# Mutations in an antibody Fv against ribosomal protein uL22

The target is large ribosomal subunit protein uL22 from Clostridium tetani.

Target sequence: MEAKAIAKYVRMSPRKVGVVLDLVRGKDVNEAFAILNYTPREAAVVINKVLKSAVANAENNLELDPSRLYVAEAYACQGPTLKRYQPHAQGRAFRINKRTSHVTLVVKERE

Starting Fv, with heavy (HC) and light (LC) chains each numbered sequentially: VH: QVQLVQSGAEVKKPGSSVKVSCKASGYTLKSLAISWVRQAPGQGLEWIGGILSSVGLENYNAKFQGRVTITVDKSTTTAYMELSSLRSEDTAVYFCARFGLLYFDLYIDVWGQGTTVTVSS VL: DIQMTQSPSSLSASVGDRVTITCKASQSVDDNFAWYQQKPGKAPKFLIYAASNLQSGVPDRFSGSGSGTDFTLTISSLQPEDFATYFCQQKYFGTWTFGQGTKLEIK

This is the structural model for those sequences.
Amino acid sequence: MEAKAIAKYVRMSPRKVGVVLDLVRGKDVNEAFAILNYTPREAAVVINKVLKSAVANAENNLELDPSRLYVAEAYACQGPTLKRYQPHAQGRAFRINKRTSHVTLVVKERE
Amino acid sequence: QVQLVQSGAEVKKPGSSVKVSCKASGYTLKSLAISWVRQAPGQGLEWIGGILSSVGLENYNAKFQGRVTITVDKSTTTAYMELSSLRSEDTAVYFCARFGLLYFDLYIDVWGQGTTVTVSS
Amino acid sequence: DIQMTQSPSSLSASVGDRVTITCKASQSVDDNFAWYQQKPGKAPKFLIYAASNLQSGVPDRFSGSGSGTDFTLTISSLQPEDFATYFCQQKYFGTWTFGQGTKLEIK
Repeated sequence: MEAKAIAKYVRMSPRKVGVVLDLVRGKDVNEAFAILNYTPREAAVVINKVLKSAVANAENNLELDPSRLYVAEAYACQGPTLKRYQPHAQGRAFRINKRTSHVTLVVKERE
Repeated sequence: QVQLVQSGAEVKKPGSSVKVSCKASGYTLKSLAISWVRQAPGQGLEWIGGILSSVGLENYNAKFQGRVTITVDKSTTTAYMELSSLRSEDTAVYFCARFGLLYFDLYIDVWGQGTTVTVSS
Repeated sequence: DIQMTQSPSSLSASVGDRVTITCKASQSVDDNFAWYQQKPGKAPKFLIYAASNLQSGVPDRFSGSGSGTDFTLTISSLQPEDFATYFCQQKYFGTWTFGQGTKLEIK
């Protein structure tokens, strides 16, 4: 049995998110939370929220014990590129492309 | 029950180094995050830095960058904090502290007894 | 880095008084915020987690409120054992920054 959570349209590149996801992939859930809480990166804040949601789904929907869960899958897919125009000192805007990510975490019980 | 036992008081001369130990007992260090905090006489708490032992992730207060090294010896379940180029303003009680997980968030749940370091000529 | 500024630096009060201590963060820390009590010669004692939740064993005369940048610790009816120094702390981004402390003294 597994539970999943996804954060869509996260305003970070998949590479930035992926660096932090690599730290928690395969870890017991409690160890993953410790890593995320101690990691001084913006991605850790987002991933922490997604992991909390995945654990809540496992607990509430599947009645699983959080102490037995581990991070079975952790990945980021590229989302849409957000196109923005920023004011420029010369009186015209120029285009800024902001990458987005869809962040997925899957938790399972260990056998 | 987790306990943190620190090494004894030290008197040091300016310009030297001190290495304070912090031995954890009662639980394994597999997931421990150890932090060091100091308090000068009559002053507040000052975070020095810390390490999450499971992945070797180190964070230091910029004030101490270049002068402090925090290490863990997993075989003896002991953390160390070494502070170099000591000055008189480094006179303080140095605490090690363990971060425990309280409902998915880290908080300090165990403090060592403190180690007094006095820097004088 | 996130700076934490407490007000006031010291406070004199009598047993039974209602006391309020504030703490401001230089940027939002959401609810990644704690309060500690420290008596002379002792290690700090954990009081409040996630800005407003009392740690087990802490009397209900203590309360915390706030989120983001502005946080408040309130003691509703001061007791003799409450005369101590109080520290706020942020833990956003995995670093621990303490406020400078508020010394609560008997009047």

Structures and outcomes alike are computed, so each verdict rests on a prediction rather than an assay.

## CDR-H3 and the light chain

The first mutant combines HC p.Leu102Phe, HC p.Phe104Tyr and LC p.Thr95Arg. Of the old residues, only HC Phe104 holds steady contacts, lying against target Phe33 and Val55 and bonding through its backbone to Asn37. The predicted call is better, and this becomes the current lead. HC Tyr104 keeps the same partners, HC Phe102 has none, and LC Arg95 grazes target Pro40, so the contacts do not explain the gain.

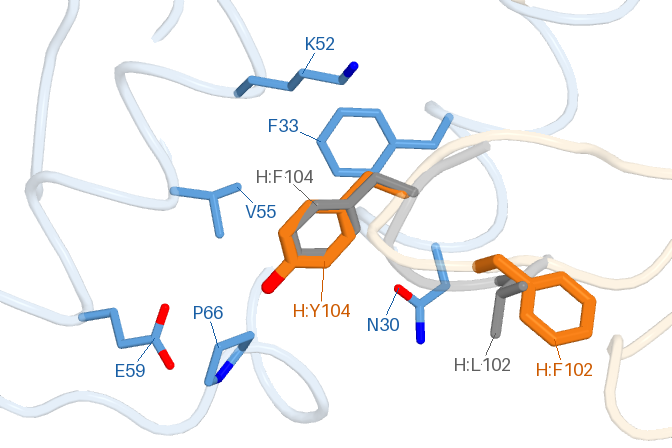
HC p.Phe104Tyr and p.Leu102Phe near target Phe33, Lys52 and Val55, with old side chains gray, new ones orange and target residues blue. Dashes in these pictures mark polar contacts in a single prediction; a bond that most other predictions lack is treated as absent in the text.

HC p.Asp105Tyr replaces a residue salt-bridged to target Lys52, while LC p.Phe93Ala removes a ring from target Val45. Predicted engagement intensifies slightly, and both mutations are kept. HC Tyr105 only brushes target Asn37, Asn48 and Lys52, and LC Ala93 skims the stretch around target Arg41. Neither offers an obvious reason for the small gain.

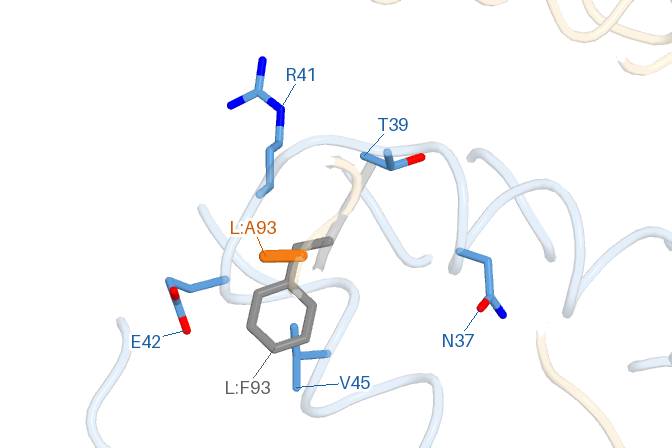
LC p.Phe93Ala beside target Arg41, Glu42 and Val45.

Next come HC p.Leu29Phe, p.Val55Ile and p.Tyr105Asp with LC p.Ala93Leu. HC Leu29 has no steady partner, HC Val55 rests on target Ile35, and the other two make glancing contacts. Honestly, this looks like a wash in the prediction, and the lead stands. HC Asp105 bonds to target Asn48 and Lys52, LC Leu93 covers target Glu42 and Val45, and HC Ile55 stays on target Ile35. Losses elsewhere, including HC Leu101 against target Phe33, may cancel the gains.

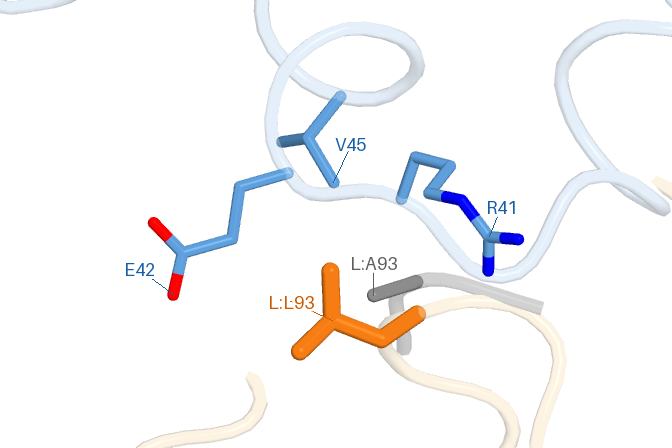
LC p.Ala93Leu beside target Arg41, Glu42 and Val45.

HC p.Tyr105Asn changes the loosely placed tyrosine, while LC p.Val29Ile and p.Asn32Tyr change CDR-L1 residues without steady contacts. The computed call is no difference, so none is kept. HC Asn105 hydrogen-bonds to target Asn48 and LC Tyr32 reaches target Val45, but these additions seem to count for little.

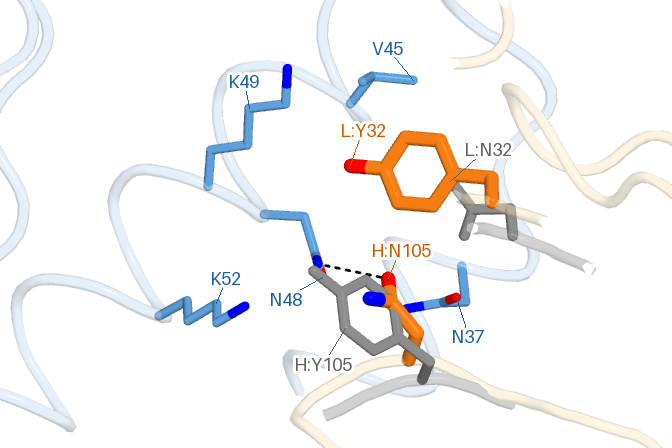
HC p.Tyr105Asn and LC p.Asn32Tyr near target Val45, Asn48 and Lys52.

## CDR-H2 and the tip of CDR-H3

HC p.Leu52Val shortens a CDR-H2 residue seated on target Ala34, Ile35 and Tyr38, and HC p.Tyr105Asp again replaces the loose tyrosine. Modelled engagement intensifies, making this the current lead. HC Val52 keeps the same partners, HC Asp105 hydrogen-bonds to target Asn37 and Asn48, and HC Tyr104 shifts from target Phe33 toward Ala56 and Glu59. Valine may fit the hydrophobic patch more easily, and a carboxylate suits amide donors, but the two effects cannot be separated.

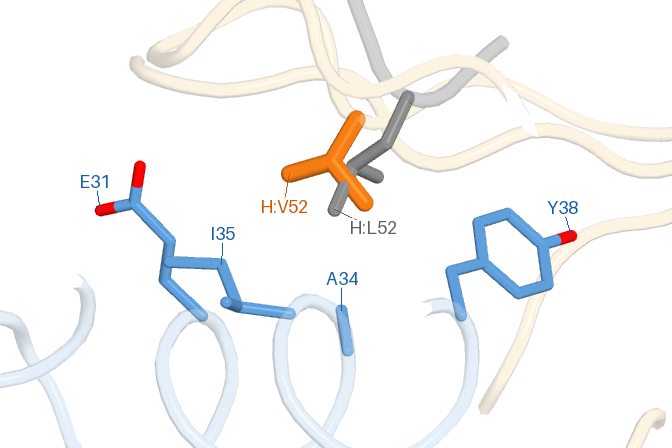
HC p.Leu52Val against target Ala34, Ile35 and Tyr38.

HC p.Gly50Ala and p.Val55Trp enlarge a residue grazing target Tyr38 and one resting on target Ile35. This looks like a predicted step backward, and it is dropped. HC Ala50 makes a backbone bond to target Tyr38, while HC Trp55 bonds to target Glu31 and spreads over Ala34, Ile35 and Tyr38. HC Val52 loses target Ala34 and Ile35, which suggests that the indole displaces its neighbour.

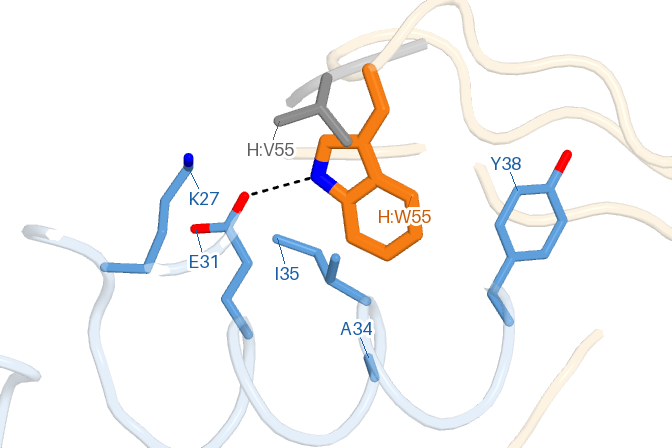
HC p.Val55Trp near target Glu31, Ala34, Ile35 and Tyr38.

HC p.Val55Pro, p.Phe99Gly and p.Ile108Met come with LC p.Ala93Leu. HC Val55 contacts target Ile35, HC Phe99 contacts target Tyr38, HC Ile108 has no steady partner, and LC Ala93 skims target Val45. The predicted call is no difference, and the lead stays. HC Pro55 retains target Ile35, HC Gly99 gives up target Tyr38, and LC Leu93 meets target Glu42 and Val45. Gains and losses may balance.

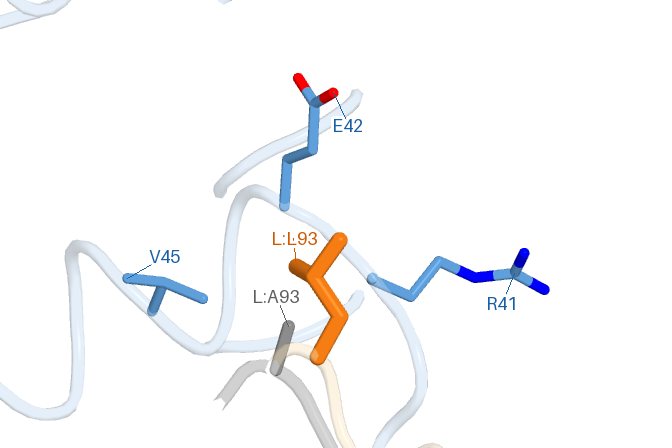
LC p.Ala93Leu with target Arg41, Glu42 and Val45.

HC p.Tyr104Ala removes a ring that lies along target Lys52, Val55, Ala56 and Glu59 and hydrogen-bonds to Glu59 and Asn60. Alongside it, LC p.Asp30Ile replaces the salt-bridge partner of target Lys49. Predicted engagement wanes, and neither is kept. HC Ala104 settles by target Phe33 and Lys52 with backbone bonds to Asn37 and Asn48, but HC Asp105 loses its bonds to those asparagines and LC Ile30 finds no partner. The missing ring, the missing charge or both could be responsible.

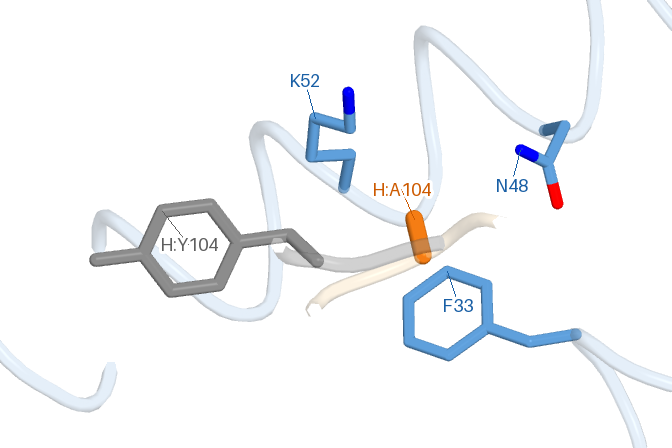
HC p.Tyr104Ala near target Phe33, Asn48 and Lys52, with the old binder laid onto the new pose.

HC p.Val52Ile adds a carbon over target Ala34, Ile35 and Tyr38, and HC p.Asp105Val replaces the partner of target Asn37 and Asn48. Honestly, the modelled mutant looks like a step backward, so the lead holds. HC Ile52 covers the same patch, whereas HC Val105 only brushes target Asn37. Losing polarity there is a plausible cost, though crowding at HC position 52 could contribute.

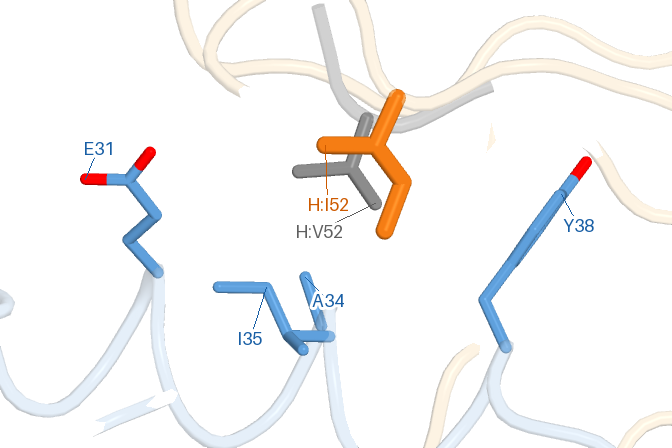
HC p.Val52Ile against target Ala34, Ile35 and Tyr38.

## Around target Tyr38

HC p.Leu57Phe changes a residue on target Ile35 and Tyr38, joined by HC p.Leu29Phe and LC p.Asn32Tyr at positions without steady contacts. The computed call is worse, and all are dropped. HC Phe57 adds target Leu23 and Thr39, and LC Tyr32 meets target Val45, Asn48 and Lys49. However, HC Asp105 loses its bond to target Asn37 and HC Phe99 leaves target Tyr38, so the wider footprint may come at the expense of CDR-H3.

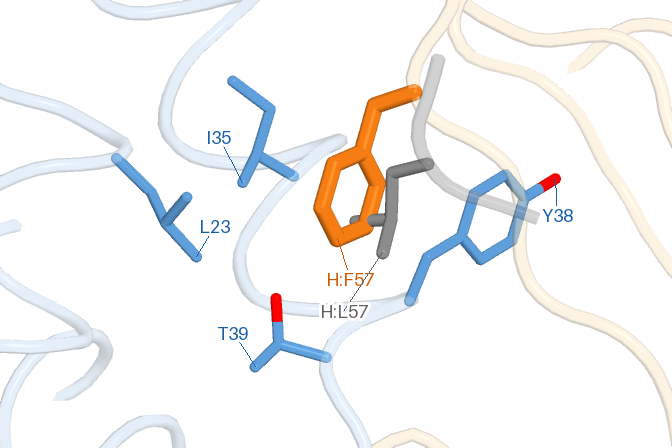
HC p.Leu57Phe among target Leu23, Ile35, Tyr38 and Thr39.

The next mutant carries HC p.Ile34Phe, HC p.Ile51Gly and LC p.Lys91Met. HC Ile34 makes a backbone bond to target Tyr38, which HC Ile51 grazes, and LC Lys91 hydrogen-bonds to target Asn37. Predicted engagement wanes sharply, and the lead is unchanged. The mutated HC positions keep their contacts, but LC Met91 has none and HC Val52 loses its whole patch. HC positions 34 and 51 usually face into the domain, so disturbed support for the loops is a reasonable guess.

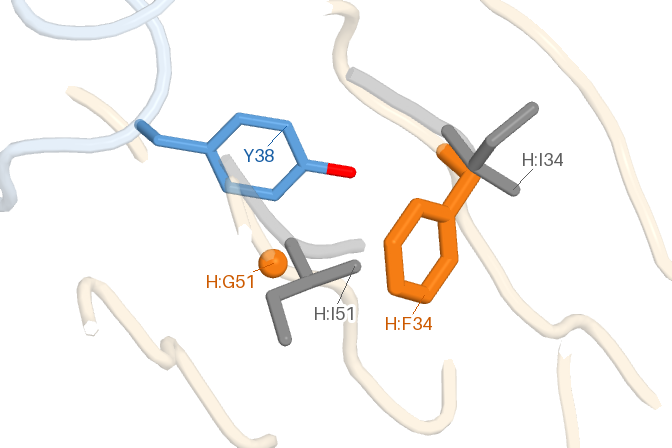
HC p.Ile34Phe and p.Ile51Gly near target Tyr38.

HC p.Val52His alters the residue on target Ala34, Ile35 and Tyr38, and HC p.Tyr103Gln one that just reaches target Lys52. This looks like a step backward in the prediction and is set aside. Both new residues keep the old contacts, but HC Val55 and Leu57 come off target Ile35. A larger, more polar ring may unsettle this hydrophobic cluster.

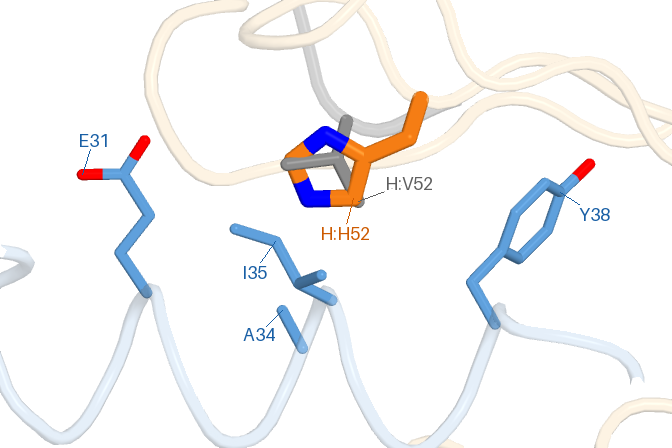
HC p.Val52His near target Glu31, Ala34, Ile35 and Tyr38.

HC p.Leu57Phe, over target Ile35 and Tyr38, is now paired with HC p.Ile108Met, at a position clear of the target. The predicted call is worse, so neither is kept. HC Phe57 adds target Leu23 and HC Met108 stays clear, while HC Tyr104 leaves target Ala56 and Glu59 and HC Asp105 loses its bond to target Asn37. In this background, the cost again seems to fall on CDR-H3.

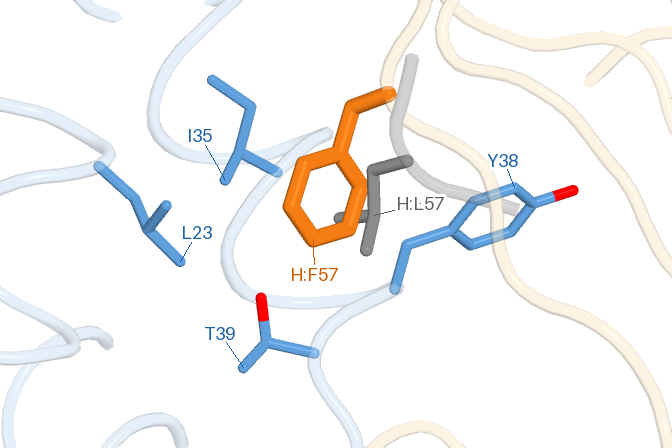
HC p.Leu57Phe beside target Leu23, Ile35 and Tyr38.

HC p.Phe99Ala, p.Tyr103Asn and p.Ile108Met change, respectively, a ring against target Tyr38, a ring skimming target Lys52 and a residue without a partner. Computed engagement intensifies, and this becomes the current lead. HC Ala99 and Asn103 make only light contact and HC Met108 none, but HC Leu106 now nestles against target Asn37 and bonds to it through the backbone. Less bulk may let CDR-H3 seat differently, though no single mutation can take the credit.

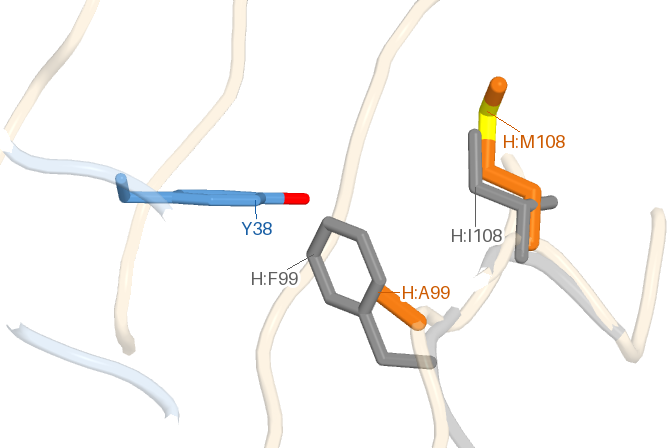
HC p.Phe99Ala and p.Ile108Met near target Tyr38, with the old binder laid onto the new pose.

HC p.Val52Lys changes the valine on target Ala34, Ile35 and Tyr38, and HC p.Leu101Ser the leucine on target Asn30. Honestly, this looks like a large predicted step backward, and it is discarded. HC Lys52 forms a salt bridge with target Glu31 but loses Ile35, HC Ser101 has no steady contact, and HC Ser35, Leu57 and Asn59 lose interactions with target Tyr38. The ion pair apparently cannot repay the lost packing and hydrogen bonds.

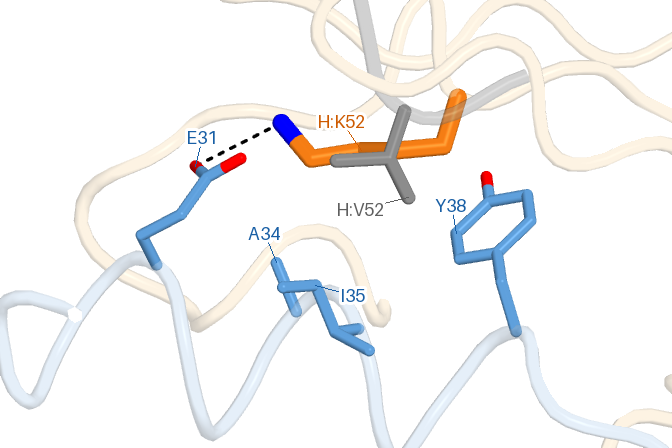
HC p.Val52Lys near target Glu31, Ala34, Ile35 and Tyr38.

## The flanks of the interface

HC p.Leu29Phe and LC p.Phe33Leu alter residues clear of the target, while HC p.Asn103Gln and LC p.Ala93Leu alter ones grazing target Lys52 and the Arg41 region. The modelled call is no difference, and the lead stands. HC Gln103 remains peripheral. LC Leu93 takes up target Glu42 and Val45 as LC Tyr92 lets go of that glutamate, probably an even trade.

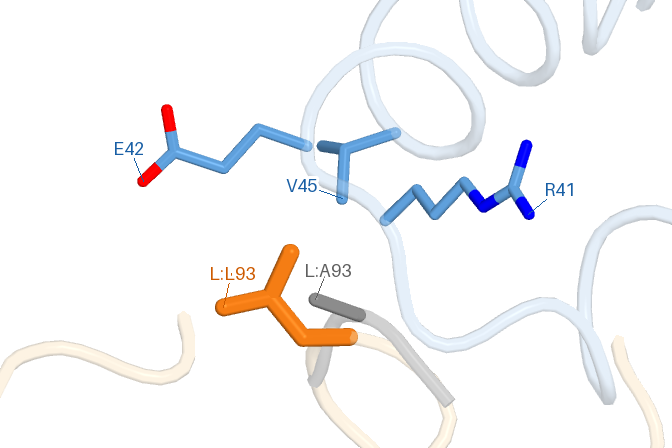
LC p.Ala93Leu facing target Arg41, Glu42 and Val45.

HC p.Ser54Tyr, p.Tyr104Arg and p.Leu106Tyr come together. The old serine bonds to target Glu31, the tyrosine lies on target Phe33, Lys52 and Val55, and the leucine on target Ala34, Asn37 and Tyr38. Predicted engagement wanes, so none is kept. HC Arg104 holds its partners and adds a salt bridge to target Glu59, but HC Tyr54 trades its hydrogen bond for packing, and HC Tyr106 leaves target Tyr38 for Asn30 and Phe33. The two new rings may fit poorly where smaller residues sit comfortably.

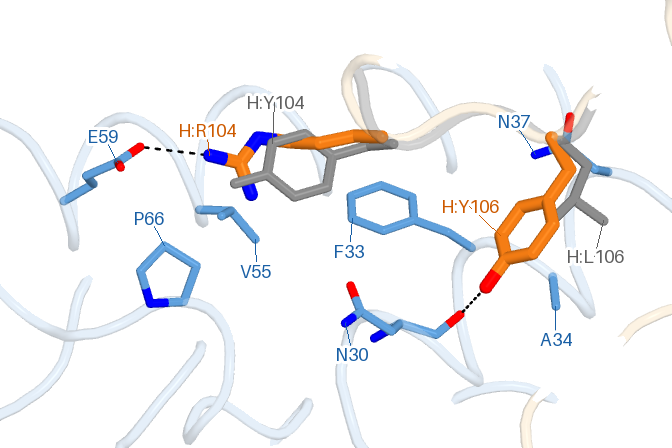
HC p.Tyr104Arg and p.Leu106Tyr near target Asn30, Phe33, Asn37 and Glu59.

HC p.Lys30Thr, p.Leu57Phe and p.Asn103Gln join LC p.Lys91Thr. HC Lys30 has no steady partner, HC Leu57 lies on target Ile35 and Tyr38, HC Asn103 grazes target Lys52, and LC Lys91 bonds to target Asn37. This looks like a slight predicted improvement and becomes the current lead. HC Phe57 adds target Leu23 and HC Val55 reaches target Lys27, while LC Thr91 only brushes target Asn37. HC Asp105 keeps its bond to that asparagine this time, which may be why the phenylalanine is tolerated.

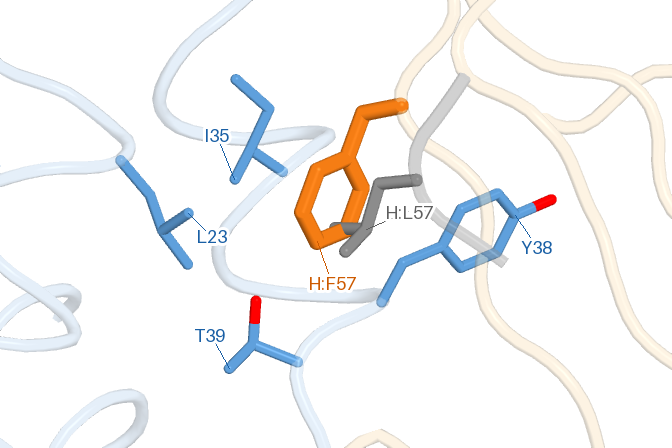
HC p.Leu57Phe with target Leu23, Ile35, Tyr38 and Thr39.

HC p.Phe57Leu takes the ring off target Leu23, Ile35 and Tyr38, and LC p.Arg95Lys changes the residue on target Pro40. The predicted call is no difference, and the lead stays. HC Leu57 gives up only target Leu23, and LC Lys95 keeps target Pro40. The extra reach of phenylalanine therefore seems dispensable.

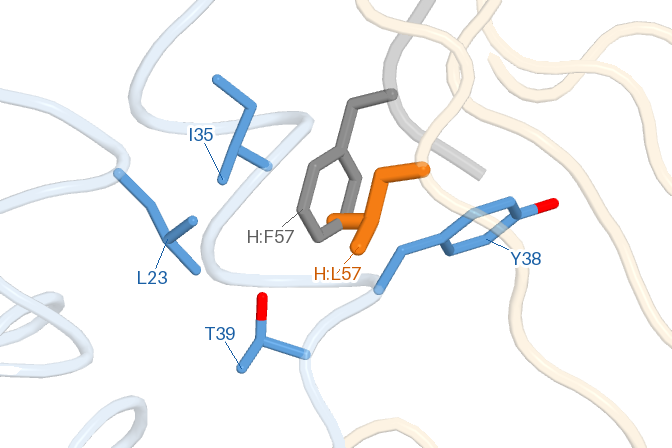
HC p.Phe57Leu with target Leu23, Ile35, Tyr38 and Thr39.

## The whole interface

The best design is this last lead, predicted to be far better than the start. It carries HC p.Lys30Thr, p.Leu52Val, p.Leu57Phe, p.Phe99Ala, p.Leu102Phe, p.Tyr103Gln, p.Phe104Tyr and p.Ile108Met, with LC p.Lys91Thr, p.Phe93Ala and p.Thr95Arg. Its interface is modelled with confidence.

Final sequence: VH: QVQLVQSGAEVKKPGSSVKVSCKASGYTLTSLAISWVRQAPGQGLEWIGGIVSSVGFENYNAKFQGRVTITVDKSTTTAYMELSSLRSEDTAVYFCARAGLFQYDLYMDVWGQGTTVTVSS VL: DIQMTQSPSSLSASVGDRVTITCKASQSVDDNFAWYQQKPGKAPKFLIYAASNLQSGVPDRFSGSGSGTDFTLTISSLQPEDFATYFCQQTYAGRWTFGQGTKLEIK

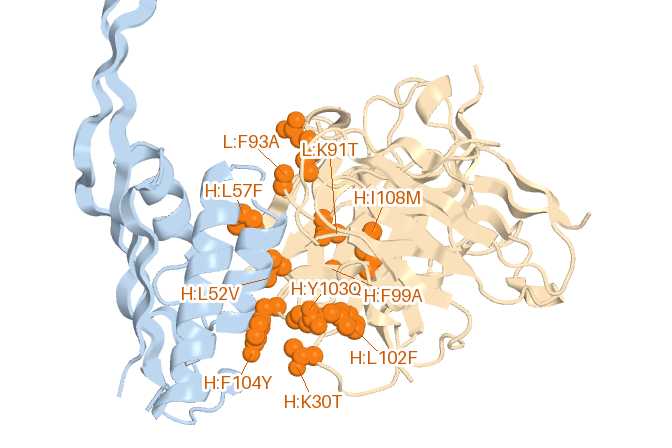
The final complex, with the target pale blue, the binder pale orange and side chains that differ from the start as orange spheres.

The predictions favor a binder that surrounds target Tyr38 and covers neighbouring Ala34 and Ile35 with hydrophobic side chains. That means valine at HC 52, a compact residue at HC 55, leucine at HC 106 and tryptophan at LC 96. HC 57 takes leucine or, in the final background, phenylalanine. HC Ser35 and Asn59 add hydrogen bonds to the same target tyrosine, and HC Ser54 to target Glu31.

In CDR-H3, they favor HC Leu101 on target Asn30 and Phe33, an aromatic at HC 104 against target Phe33, Lys52 and Val55, and a small HC 99 together with HC Met108. HC Asp105 suits target Asn37, Asn48 and Lys52, although tyrosine and asparagine are tolerated in earlier backgrounds. LC Asp30 supplies the countercharge for target Lys49.

They disfavor mutants that enlarge or charge HC Val52, add bulk at HC 54, 55 or 106, strip the ring from HC 104, or disturb HC Ile34 and Ile51. Each of these warnings comes from combined mutations. Extra contacts at LC 32 or 93 come with no predicted benefit, so a new contact is best judged together with what its neighbours lose.